Client: The target is a putative bacterial general stress protein 26: MCGLAHSPDMSDNKNAGQSSDSQGNGAPQMSRDEAVKTVAGLVKGIKFAMLVSVNDAGHIHSRPMTTQETEFDGDIWFIGAKDSEVVHDVRSRPQVNVSYADTGSNNYVSVHGTAELIEDRAKLDELWSDMYNMYFEGGKEDPNVQLIKINAEGAEYWESGGKVRTLFAFAKNLIPGQRADASELGKNDTVNL

The starting design is a 91-residue minibinder: SPKKFRYLVYVKDRATGIMTMAMLNTENLVSKDGKIAVEYEPLGDKIYVEVSFQGEVVLAGTAKFDKNKEAQLVVKEEKYKVFIMVDELPN

How does it sit on the target?

Consultant: It has no reliably predicted position. All structures and binding outcomes here are computed, and none is measured.

Client: Is binder change V74Y a good idea or a bad one for binding?

Consultant: A good idea; predicted affinity rises sharply, making this the running best. The binder now has a defined pose, with Y74 on strand 6 against target helix residues D130, N133 and M134. The broad ring probably covers surface that valine cannot reach.

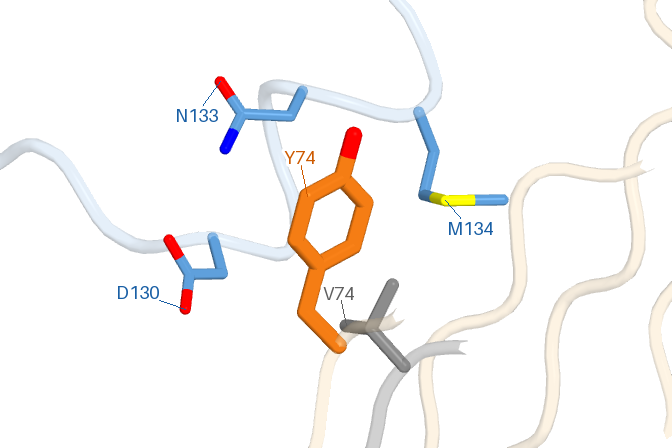
V74Y beside target D130, N133 and M134, with the old side chain gray, the new one orange and target residues blue. Here and below, any dashes link polar atoms that lie close in one sampled model; a bond that most other predictions lack is treated as absent in the text.

Client: M19Y/M23F: keep or toss?

Consultant: Toss; predicted binding worsens. On strand 2, M19 rests against target M134 and Y135, whereas Y19 finds no lasting contact. Position 23 meets target F48 either way. Binder Y10 gains a hydrogen bond to target Y135, but binder K12 loses one to the target's M134 backbone. Losing the flexible methionine's fit at 19 may matter, though neither change is isolated.

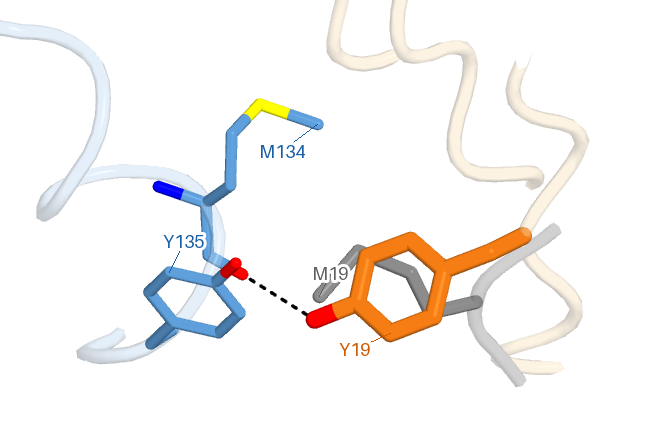
M19Y with target M134 and Y135.

Client: Characterise the binding outcome of K76M/F83M.

Consultant: Greatly impaired binding is predicted. Position 76, on strand 6, has no stable contact as either residue. On strand 7, M83 meets target D130, M131 and M134, as F83 does. However, the binder shifts, its L8 and Y10 gaining contacts while its Q72 loses a hydrogen bond to target E69. Either change could be responsible.

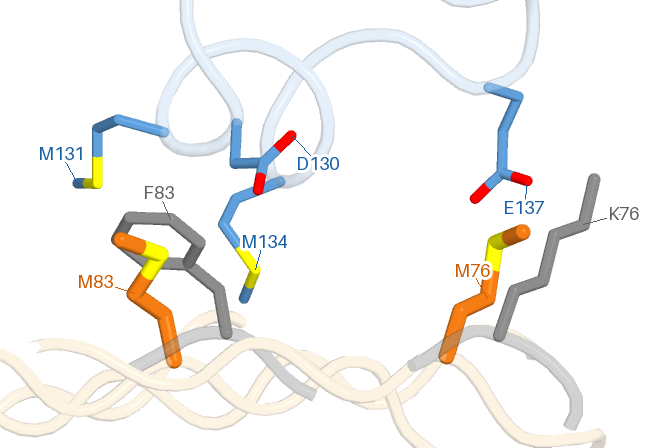
K76M/F83M with target D130, M131, M134 and E137.

Client: How does K12Y/Y74Q alter the interaction?

Consultant: The modelled interaction is greatly diminished, and no dependable pose remains. This candidate removes both the strand 1 lysine that bonds to the target's M134 backbone and the ring lying on target D130, N133 and M134. Both losses may contribute.

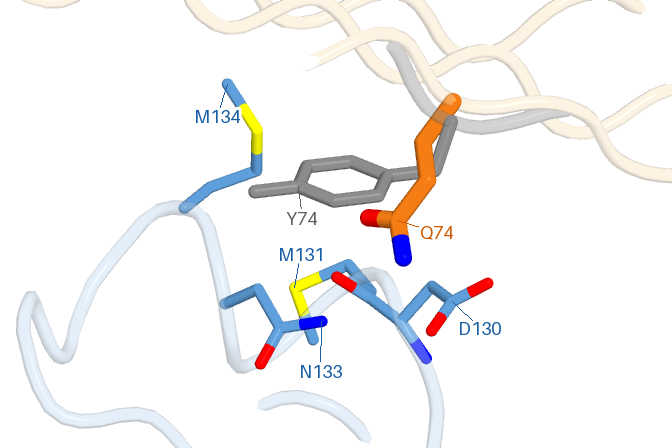
Y74Q laid onto the running best's pose, with target D130, M131, N133 and M134.

Client: Does Y10M/E70V reduce the binder's hold?

Consultant: No, the predicted hold becomes firmer, and both changes join the running best. On strand 1, M10 keeps tyrosine's contacts with target M131, M134 and Y135. On strand 6, V70 gives up glutamate's salt bridge to target K47, but also its closeness to the negative target E69. Binder L8 gains target M131, while binder M23 leaves target F48. More pliable packing or less repulsion could explain the gain.

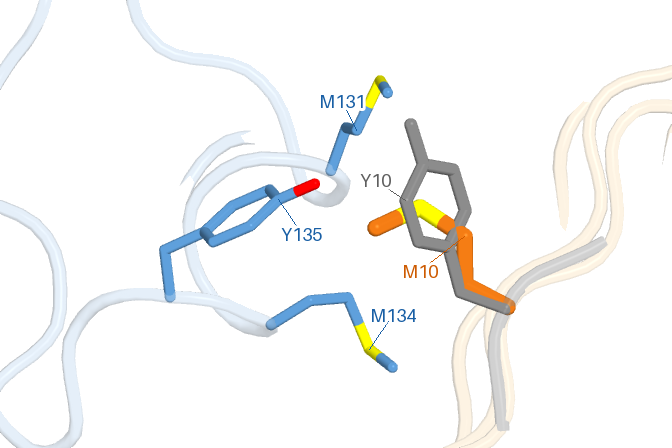
Y10M with target M131, M134 and Y135, the old binder laid onto the new pose.

Client: Is M10L/V11Y a good idea or a bad one?

Consultant: Neither, really. Predicted binding holds steady, so the running best stays. On strand 1, L10 covers the same target M131, M134 and Y135, suggesting that another flexible hydrophobic residue can serve. Position 11 only grazes target M134, before and after.

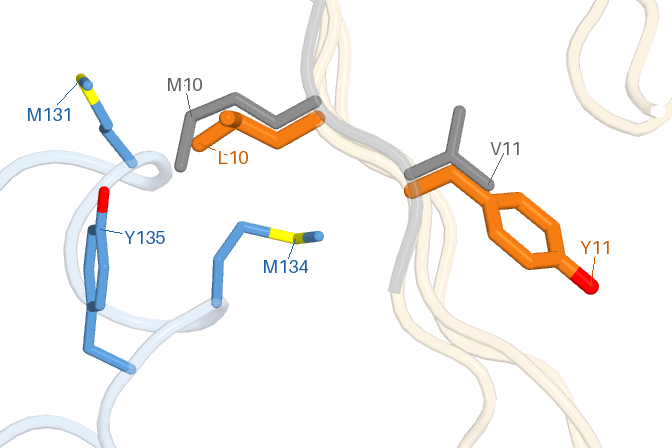
M10L/V11Y with target M131, M134 and Y135.

Client: Keep or toss R14M?

Consultant: Either; computed binding is about the same, and R14 stays. Both side chains at this loop position merely brush target E137. Binder K12 trades its bond to the target's M134 backbone for a salt bridge with target E137, perhaps an even exchange.

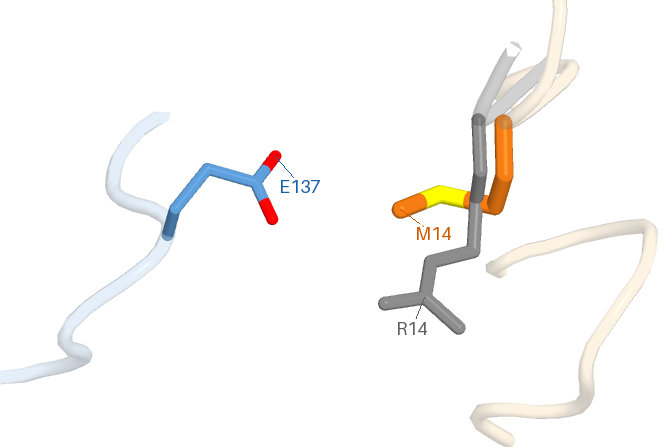
R14M with target E137.

Client: Characterise the outcome of M23N.

Consultant: Essentially unchanged predicted binding, so it is not carried forward. In the running best, this strand 2 position has no lasting target contact, and asparagine adds none. Binder R6 loses a hydrogen bond to the target's G45 backbone but also escapes the like charge of target K47.

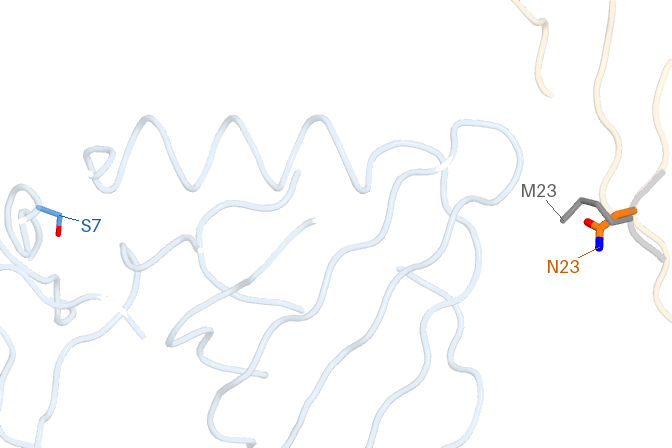
M23N with target S7.

Client: What does M10L/D87L do to the interaction?

Consultant: It is predicted to be diminished. L10 retains the packing on target M131, M134 and Y135. On strand 7, however, D87's salt bridge with target K47 gives way to a leucine that just skims target G45, and binder R6 loses its backbone bond there. Since L10 is tolerated alongside V11Y, the missing salt bridge is the likelier cause.

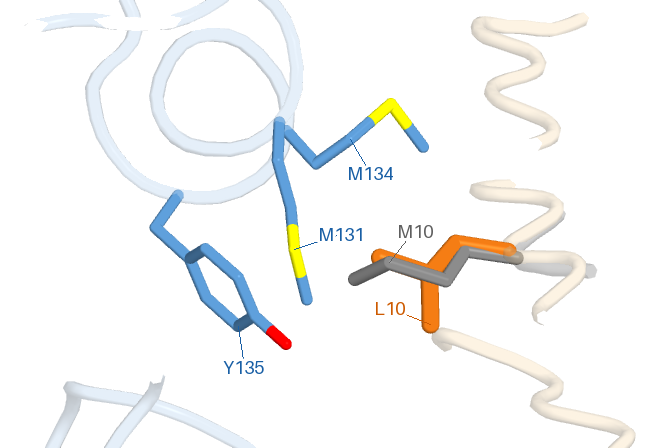
M10L with target M131, M134 and Y135.

Client: Does E39K/M85D loosen the hold?

Consultant: No, a firmer hold is expected, and this becomes the running best. On strand 7, M85 simply leans on target K47, whereas D85 forms a salt bridge with it, despite sitting near the negative target E69. Binder R6 gains a salt bridge to target D102, and binder N68 settles against target K44. Position 39, on strand 3, has no stable contact either way. The new charge pairing plausibly helps, but the two changes cannot be separated.

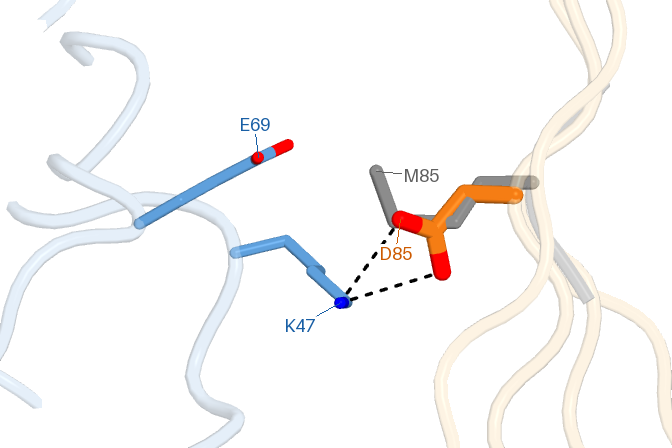
M85D with target K47 and E69.

Client: F83M alone: good idea or bad?

Consultant: Bad idea; predicted binding drops steeply. Methionine still touches target D130, M131 and M134, so the contacts explain little, although binder D66 now approaches the like-charged target E69. A flat, rigid ring probably fills this spot better than a flexible chain.

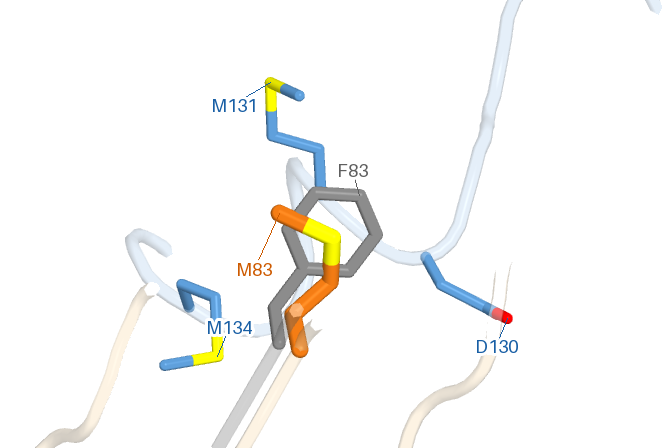
F83M with target D130, M131 and M134.

Client: Q72L/V82L: keep or toss?

Consultant: Toss; modelled binding worsens greatly. On strand 6, leucine cannot reproduce Q72's hydrogen bond to target E69. Position 82, on strand 7, hardly reaches target M134 as either residue. Binder M23 gains packing, but binder R6, N68 and Y74 lose contacts with target D102, K44 and D130, respectively. The lost hydrogen bond may help align the interface, though V82L could contribute to the drop.

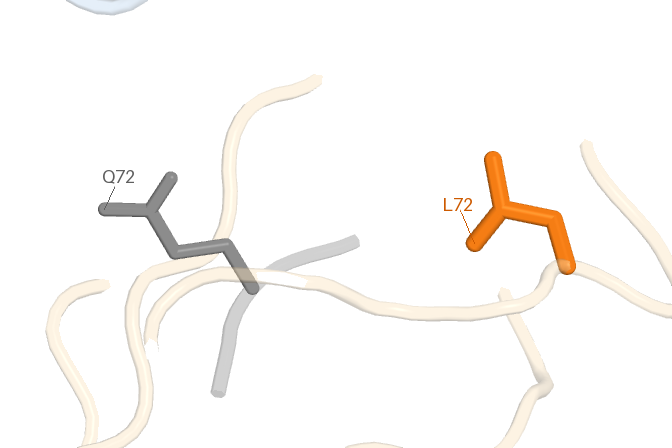
Q72L with the old binder laid onto the new pose and no target residue near enough to draw.

Client: Characterise the outcome of M21P/N68D.

Consultant: Severely impaired binding is predicted. On strand 2, proline loses M21's packing against target F48, and in a loop, aspartate loses N68's hydrogen bond and packing with target K44. The pose shifts, and binder R6 and L8 lose contacts too. Proline can disrupt a strand, but either change may be to blame.

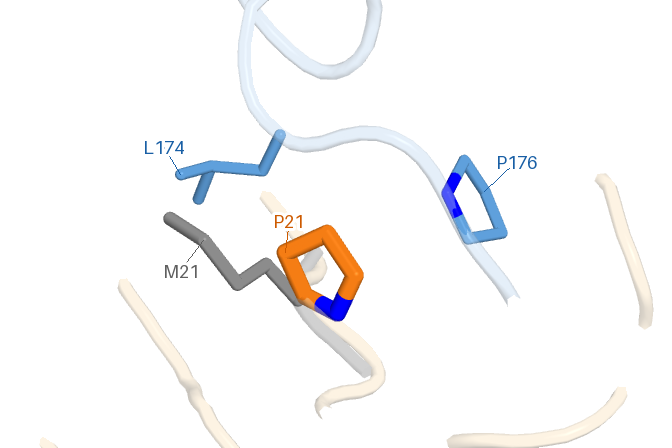
M21P with target L174 and P176, the old binder laid onto the new pose.

Client: How does M19R/Q72M alter the interaction?

Consultant: The computed interaction is greatly diminished, leaving no trustworthy pose. A charge replaces the methionine resting on target M134 and Y135, and the glutamine bonded to target E69 goes too. Both look like chemical mismatches, though their shares are unknown.

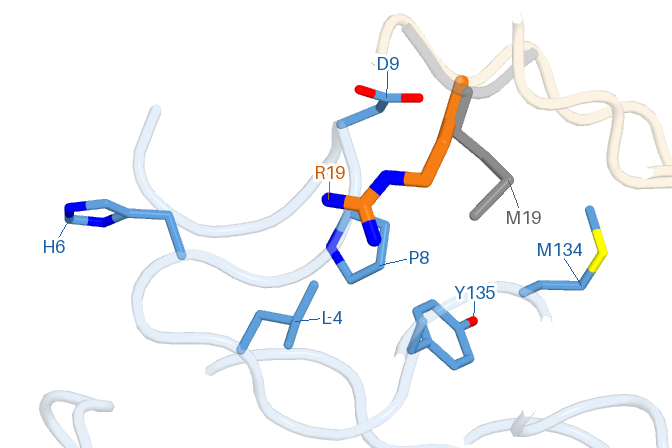
M19R laid onto the running best's pose, with target L4, H6, P8, D9, M134 and Y135.

Client: Does K81I reduce the hold?

Consultant: Yes, the predicted hold is reduced. On strand 7, K81 lies against target M134, hydrogen-bonds to the target's N133 backbone and forms a salt bridge with target E137. Isoleucine keeps only the packing, suggesting that lysine's charged tip matters.

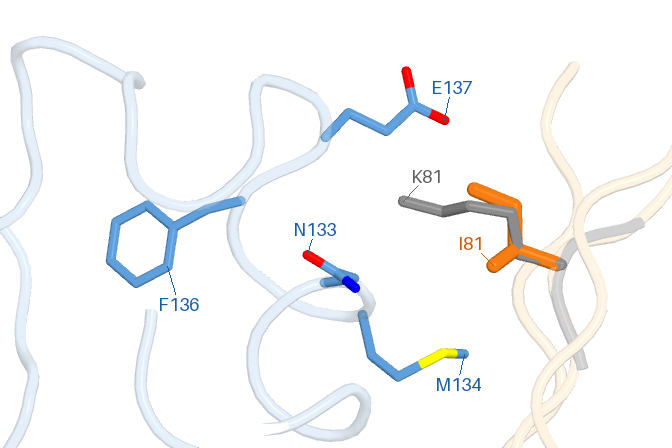
K81I with target N133, M134, F136 and E137.

Client: Is Y40H/A63S a good idea or a bad one?

Consultant: A bad idea; predicted binding drops. Neither position 40 on strand 3 nor 63 on strand 5 steadily touches the target, before or after, so the contacts do not explain it.

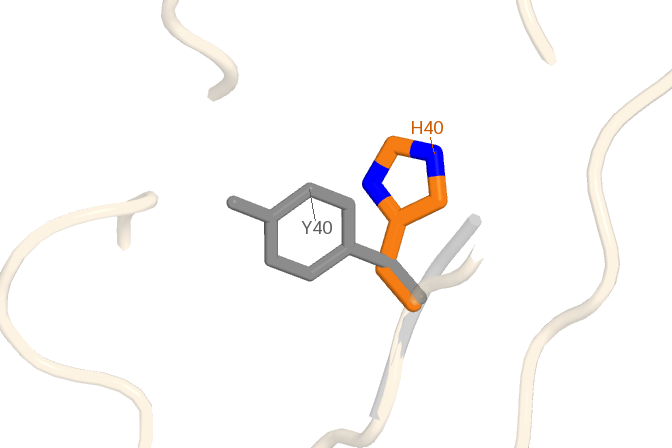
Y40H, with no target residue near enough to draw.

Client: Which candidate ranks highest overall?

Consultant: The one carrying Y10M/E39K/E70V/V74Y/M85D, with a confident interface and far better predicted binding than the start: SPKKFRYLVMVKDRATGIMTMAMLNTENLVSKDGKIAVKYEPLGDKIYVEVSFQGEVVLAGTAKFDKNKVAQLYVKEEKYKVFIDVDELPN

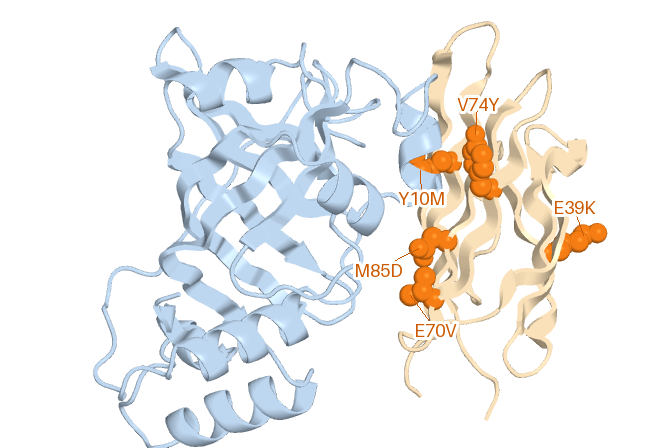
The final complex, with the target pale blue, the binder pale orange and side chains that differ from the start as orange spheres.

Client: What does this target want from a binder?

Consultant: The predictions favor hydrophobic cover around target M131, M134 and Y135: aromatic rings at binder 74 and 83, methionine or leucine at 10, and methionine at 19. Binder L8 and M21 extend that cover to target F48.

Around it, they favor matched polar partners: binder D85 and D87 for target K47, binder K81 for target E137 and binder R6 for target D102, with hydrogen bonds from binder K12, N68 and Q72. Several of these preferences rest only on contacts or paired changes.

Binder positions 14 and 23 appear tolerant. The predictions argue against removing the ring at 74 or 83 or the charge at 81 and, less certainly, against tyrosine or arginine at 19, proline at 21, and nonpolar residues at 72 or 87.